# Design review of a minibinder against an Actinomycetes acyl-CoA thioesterase

Target, acyl-CoA thioesterase from Actinomycetes: MSGNAVFTTEIGVRWSDQDLNGHVNNAHAITLMEEARVRATLAWTGTSPTPQTPHVVRTINADYDRELSYAPVTARVWVSRLGRTSYTVTHELYQDGERCVHGDAVIVNLDPETRRPAPLTDDERALLVGEDAG

Starting binder: GRRRRYRFRTPAFDDDLFYDLAELIDEYMAEEMRRGNGRYRFRLSRDLDADGDDILTVELDDADDEELADAIEAYLERYEREQRAAQ

The predicted pose of the binder on its target:
């Protein structure tokens, strides 16, 4: 573990099937990363993980190294970059001790009136730098 | 590997469209992984242009297949058609 703010959670793949998704039981990397990010954000900030106005996701990227299977996924999530108006959340998805997907989401704070990037508050910055792992 | 880049003009901050495209790309990548075609990387980003629309950029590494580009274009045509029909 690289230190502060790394959030780890386990997400059940069959859980999605049990919710009557109608799909062919696929564990989609984007959906799993989003769920892990929502959980991490709640743990870091104590506030609603969605929808966060005026925050928007400007960029999503993902590297696919291994196929995800019908098994629990361990997600590791952390803030990998903290900028003036934005921050990056990095996700790693593991199954059976192997990394399957690595991806980032770049989140931008917007001024609600102008819809232009605006600085993160000092309170937000403090929450996003993380704390001791429990 | 060869990087392909696609750009689209869309309504500003249309989150439904943004995430629909992310899921479309994810489904394509999962299928290519099942075929044993190696590792894949994608990047989906958006920037507000001067006219108040978003410019969506899709970048694909190691997945040099026009089939995905065609699927994205077909999806966008259907999306626009459905938006007009809802008026």
């Amino acid at each position: 573990m690289s230190g502060n703010a790394v959030f780890t959670t386990e997400i059940g793949v069959r859980w999605s099937d049990q919710d009557l998704n109608g799909h062919v039981n696929n564990a989609h990397a984007i959906t799993l990363m989003e769920e892990a990010r929502v959980r991490a954000t709640l743990a870091w900030t104590g506030t609603s993980p969605t929808p966060q106005t005026p925050h928007v996701v400007r960029t999503i990227n993902a590297d696919y190294d291994r196929e995800l299977s019908y098994a629990p996924v361990t997600a590791r999530v952390w803030v990998s970059r903290l900028g003036r108006t934005s921050y990056t959340v990095t996700h790693e998805l593991y199954q059976d001790g192997e990394r399957c997907v690595h991806g980032d989401a770049v989140i931008v704070n917007l001024d609600p009136e102008t819809r232009r990037p605006a600085p993160l508050t000092d309170d937000e910055r403090a929450l996003l730098v993380g704390e001791d792992a429990g | 590997g060869r990087r392909r880049r696609y750009r689209f003009r869309t309504p500003a901050f249309d989150d439904d469209l943004f995430y629909d495209l992310a899921e479309l790309i994810d489904e394509y990548m999962a299928e290519e992984m099942r075929r044993g075609n190696g590792r894949y990387r994608f990047r989906l980003s958006r920037d507000l242009d001067a006219d108040g629309d978003d410019i969506l950029t899709v970048e694909l590494d190691d997945a040099d297949d026009e089939e995905l580009a065609d699927a994205i274009e077909a999806y966008l045509e259907r999306y626009e058609r459905e938006q007009r029909a809802a008026q």

Every structure and binding outcome described here was predicted by computation, and none was measured.

1. Tyr40Arg ranked better than the starting binder and became the template, the design on which further replacements were made. In the binder's second strand, either residue formed a backbone hydrogen bond with target Tyr64. Neighboring binder Arg39 gained packing against target Asp65, and extra positive charge may have suited this acidic stretch.

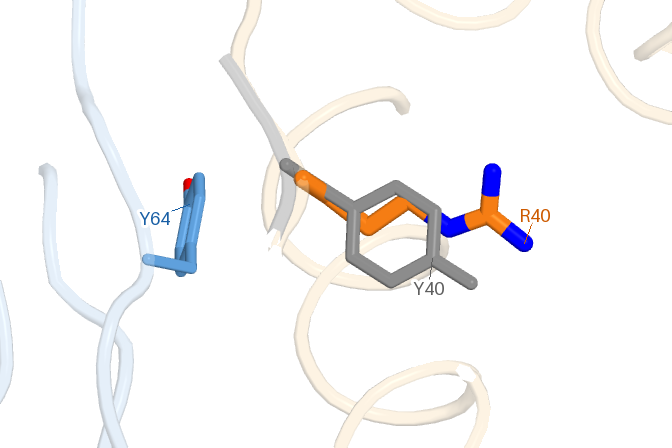
Tyr40Arg beside target Tyr64, with the old side chain gray, the new one orange and the target blue. Dashes in these pictures mark polar contacts in a single prediction; some don't hold up in repeat predictions, and the text doesn't count them.

2. Met33Leu, Arg34Asn and Phe42Ile together lowered computed binding. Both replacements in the first helix kept contact with the target. On the second strand, binder Phe42 had touched target Ile30, Ile60, Ala62 and Tyr64, whereas isoleucine reached only Ala62. Losing the ring's hydrophobic coverage was the likeliest cause.

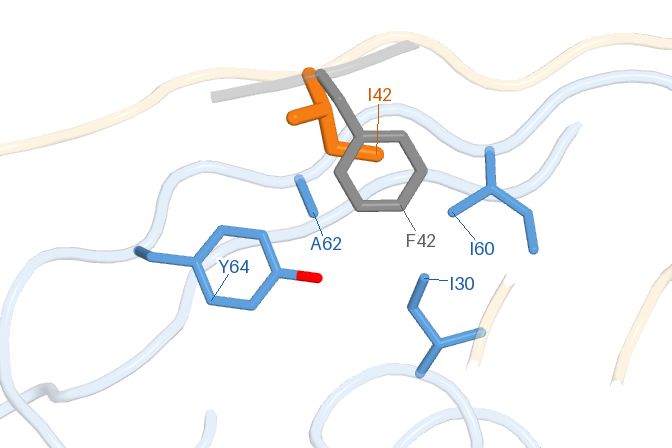
Phe42Ile with target Ile30, Ile60, Ala62 and Tyr64.

3. Asp26Glu, Arg40Gln and Arg43Lys ranked about level with the template and were not kept. In the first helix, binder Asp26 had hydrogen-bonded to target Tyr64 and the backbone of Ala29 and Ile30. The longer glutamate retained the bonds to Ile30 and Tyr64, and both strand replacements preserved their contacts.

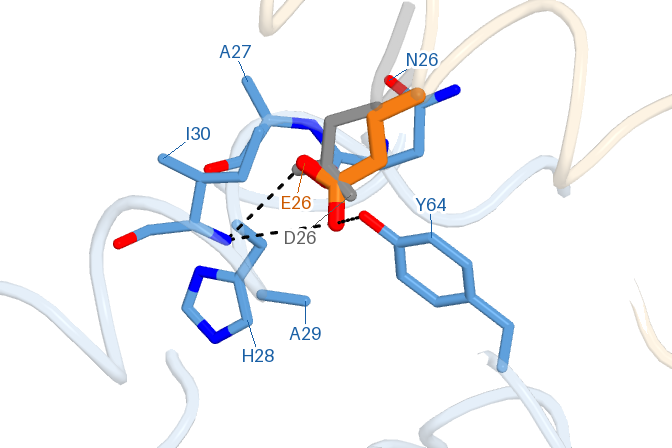
Asp26Glu with target His28, Ala29, Ile30 and Tyr64.

4. With Arg40Tyr, Leu48Glu and Ile55Val, the variant came out behind in the prediction. Tyrosine kept the backbone bond to target Tyr64 and added packing there, while binder positions 48 and 55 had no lasting target contact before or after. Undoing the first replacement probably contributed.

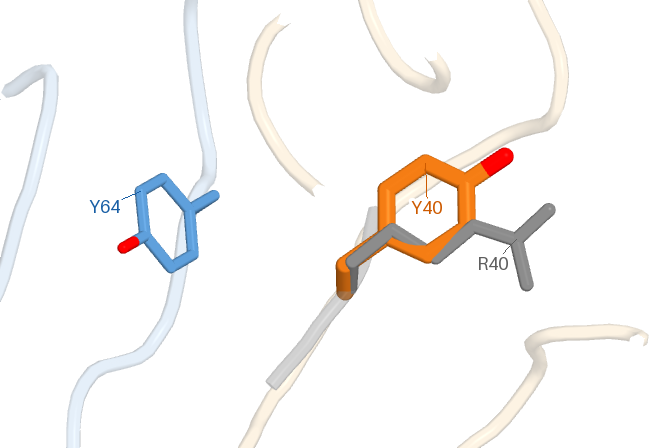
Arg40Tyr beside target Tyr64.

5. Asp26Lys alone ranked far worse, and the binder could no longer be placed reliably. Aspartate had bonded to the backbone of target Ala29 and Ile30 at the start of a helix, where exposed amide groups favor a negative hydrogen-bond acceptor. A positive lysine presumably could not fill that role.

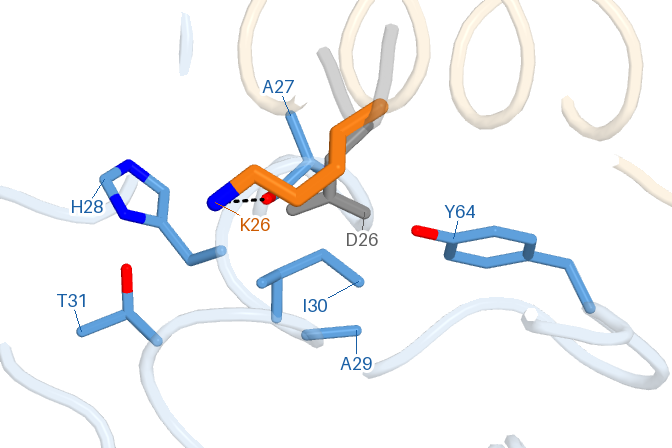
Asp26Lys with target His28, Ala29, Ile30 and Tyr64.

6. Computed binding fell sharply with Tyr19Trp, Ala22Arg, Arg40Asn and Leu48Lys. In the first helix, position 19 traded target Val57 and Ile60 for Glu34, and arginine lost alanine's light contact with target Ile30 and Ile60. Position 40 kept its backbone bond and position 48 stayed unengaged. Binder Asp26 and Phe42 both lost packing, suggesting that the bulkier helix fitted poorly.

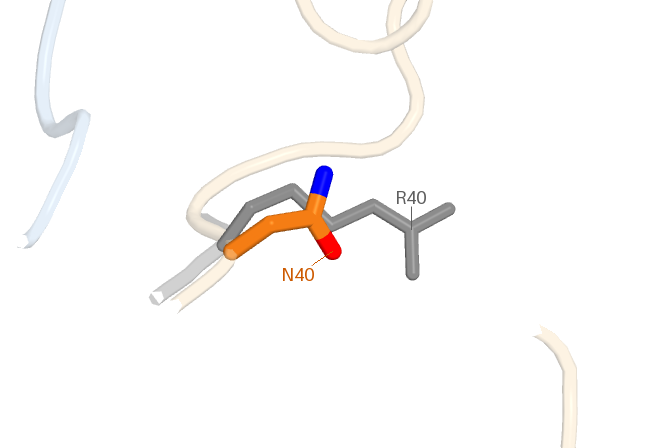
Arg40Asn, with no target residue near enough to be drawn.

7. Tyr19Met, Glu32Leu, Met33Leu and Asp65Ala came out ahead in the prediction, and all entered the template. Methionine kept position 19 against the hydrophobic target residues Val57 and Ile60, while position 33 shifted from target Tyr64, Asp65 and Arg66 to Arg66 and Glu67. Binder positions 32 and 65 made no consistent target contact. Elsewhere, binder Asp15 reached target Val56, and binder Glu23 reached target Ile30, though close to the like-charged Glu34. The first helix may have settled more snugly, but no single replacement could be credited.

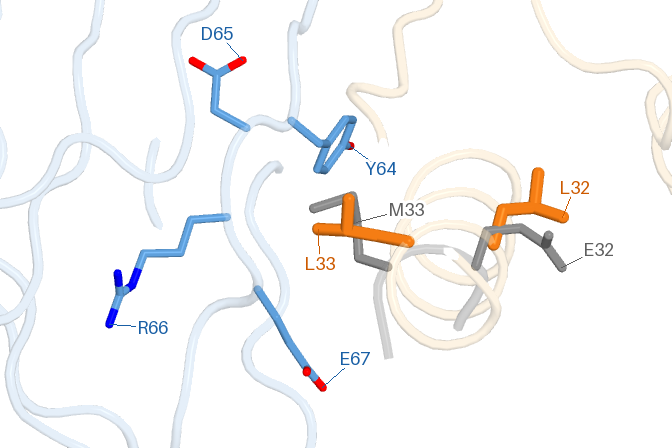
Met33Leu and Glu32Leu with target Tyr64, Asp65, Arg66 and Glu67.

8. The variant carrying Leu33Ile, Arg41Met, Phe42Leu and Ser45Gly ranked far worse. Binder Leu42 kept the backbone bond to target Ala62 but no longer reached Ile30 or Ile60. Along the same strand, positions 41 and 45 loosened their contacts with target Asp63 and Thr59, respectively, and in the helix Ile33 moved onto target Tyr64. Thinner packing along the strand plausibly explained the drop, perhaps compounded by glycine's flexibility.

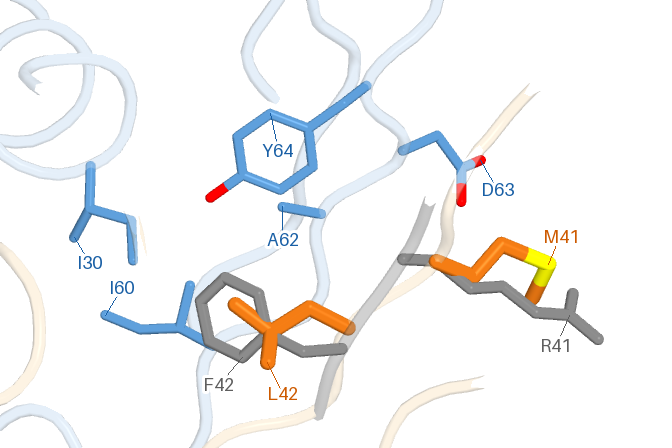
Phe42Leu and Arg41Met with target Ile30, Ile60, Ala62, Asp63 and Tyr64.

9. Met29Pro sent computed binding down. Proline still touched target Tyr64, but binder Met19 and Phe42 lost target Ile60, and binder Arg34 lost its packing against target Glu67. Proline lacks the amide hydrogen that a helix needs, so a distorted first helix could explain these scattered losses.

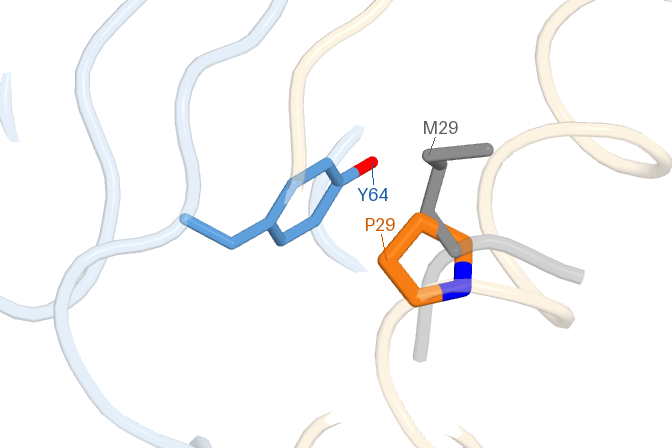
Met29Pro beside target Tyr64.

10. Phe18Tyr, Arg34Lys, Arg41Glu and Phe42Tyr came out far behind in the prediction, which gave no dependable placement. Both binder phenylalanines had rested against target Ile60 and nearby hydrophobic residues, where added hydroxyls could be costly to bury. Binder Arg41 had lain against target Asp63, which might repel glutamate, and binder Arg34 had formed a salt bridge with target Glu67. These effects could not be separated.

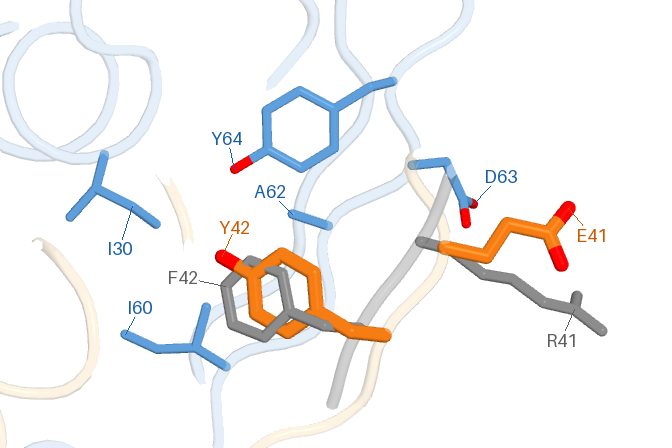
Phe42Tyr and Arg41Glu laid onto the template's pose, with target Ile30, Ile60, Ala62, Asp63 and Tyr64.

11. Computed binding went up with Glu27Ala, Leu44Ile and Leu68Val, making this variant the template. Alanine gave up a contact with target His28, binder Ile44 kept the backbone bond to target Ile60, and position 68 in the second helix stayed off the interface. Binder Leu33 gained target Tyr64. The contacts explained little, although beta-branched isoleucine may have steadied the second strand.

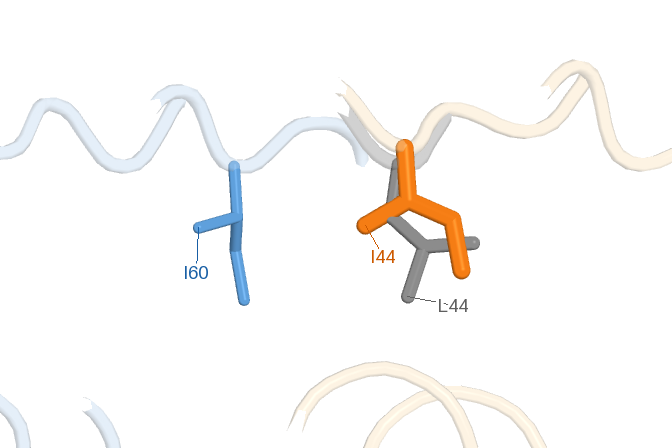
Leu44Ile beside target Ile60.

12. Asp49Gln left computed binding essentially unchanged and was not adopted. This binder loop position lost a backbone hydrogen bond to target Arg116, which suggested that the bond contributed little.

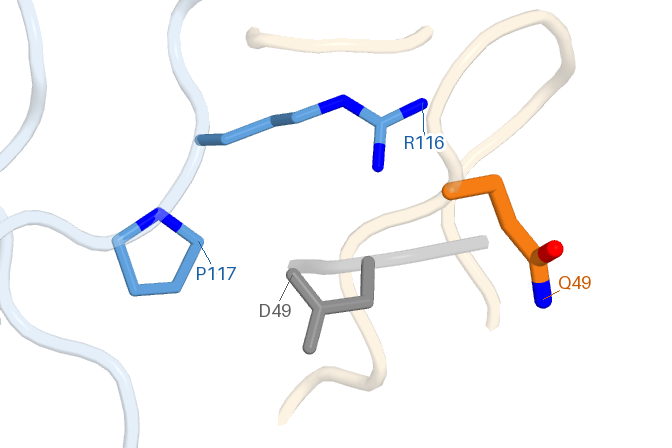
Asp49Gln with target Arg116 and Pro117.

13. Phe18Met, Ala22Asn, Glu23Arg and Leu48Phe ranked far worse. In the first helix, position 18 lost target Val57, Arg58 and Ile60, Asn22 met target Ile30, and Arg23 only grazed target His28 and Thr31. Binder Leu48, in a loop, had by now settled against target Val56, Arg58, Val108 and Pro117, whereas phenylalanine reached Val56 and Leu110. Binder Met19 also lost its hydrophobic contacts, so the beginning of the helix had probably lifted away.

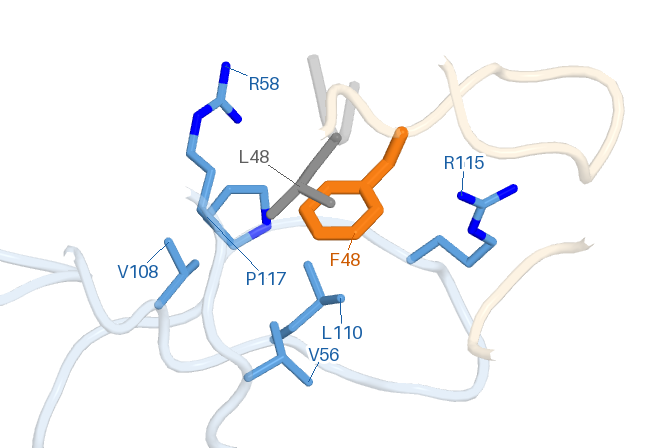
Leu48Phe with target Val56, Arg58, Val108, Leu110 and Pro117.

14. Asp26Lys, Leu48Ile and Ala50Leu drove computed binding far down. The binder took a different pose, with its Lys26 against target Asn26 and the aspartate's hydrogen bonds gone. Binder Ile48 engaged only target Arg58, and position 50 lost a glancing contact with target Arg116. Given variant 5, the lysine was probably sufficient to cause the fall.

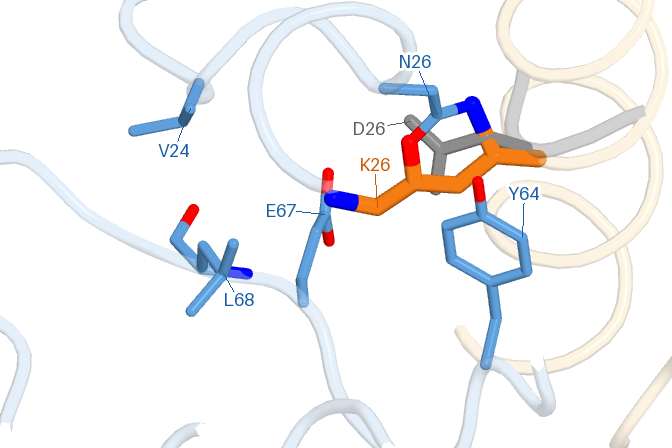
Asp26Lys, with the template laid onto the new pose, near target Val24, Asn26, Tyr64, Glu67 and Leu68.

15. The prediction put Ala27Gly, Met29His and Phe42Val far behind the template. Histidine retained target Tyr64, and glycine merely brushed target Ala27. Like isoleucine earlier, valine at binder position 42 held only target Ala62. The missing ring was again a likely cause, and glycine may also have weakened the helix.

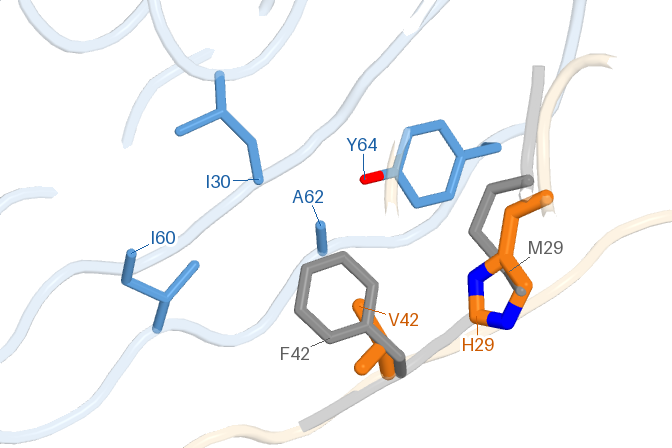
Phe42Val and Met29His with target Ile30, Ile60, Ala62 and Tyr64.

16. Together, Asp15Ala, Ala22Met and Arg34Asp ranked far worse. Salt bridges disappeared at both ends of the first helix, from binder Asp15 to target Arg115 and from binder Arg34 to target Glu67, which now faced a like charge. Binder Met22 lay against target Ile30 and Ile60, but binder Met19 lost target Val57 and Ile60, possibly through crowding.

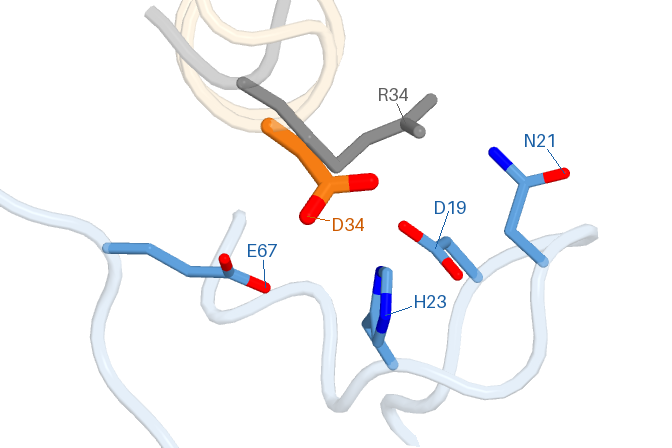
Arg34Asp with target Asp19, Asn21, His23 and Glu67.

17. Computed binding went down with Phe18Ile. Isoleucine kept target Val57 and Ile60 but missed Arg58. Binder Arg46 also lost its hydrogen bond to target Val57 and its packing against Arg58, and binder Phe13 lost target Arg115. Hydrophobicity alone therefore seemed insufficient, and the broad ring may have supported its neighbors.

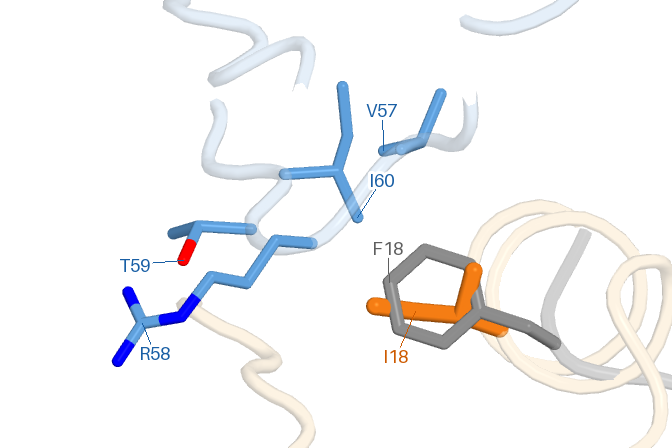
Phe18Ile with target Val57, Arg58, Thr59 and Ile60.

The best design overall was variant 11, which ranked far better than the starting binder and had a confidently predicted interface. It carried Tyr19Met, Glu27Ala, Glu32Leu, Met33Leu, Tyr40Arg, Leu44Ile, Asp65Ala and Leu68Val.

Final binder: GRRRRYRFRTPAFDDDLFMDLAELIDAYMAELLRRGNGRRRFRISRDLDADGDDILTVELDDADAEEVADAIEAYLERYEREQRAAQ

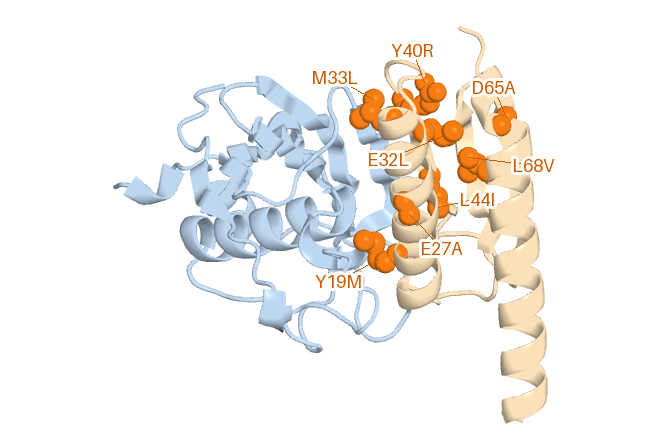
The final complex, with the target pale blue, the binder pale orange and side chains that differ from the start as orange spheres.

The predictions favored a binder that paired a strand with target Arg58 through Tyr64, using the backbone of positions 40, 42, 44 and 46, and laid a helix alongside. The clearest side-chain preferences were an acid at binder position 26, facing the start of the target helix, and phenylalanine at 18. Arginine was preferred to tyrosine at 40.

Evidence from combined replacements also favored binder Phe42 spanning target Ile30, Ile60 and Tyr64, a small residue at 22, and hydrophobic residues such as Met19, Leu33, Ile44 and Leu48. On the same less certain basis, binder Asp15, Arg34 and Arg41 were worth keeping opposite target Arg115, Glu67 and Asp63, respectively. The predictions disfavored lysine at binder position 26 and proline at 29 and, more tentatively, smaller aliphatic residues at 42, hydroxyls on the rings at 18 and 42, and acids facing target Asp63 or Glu67.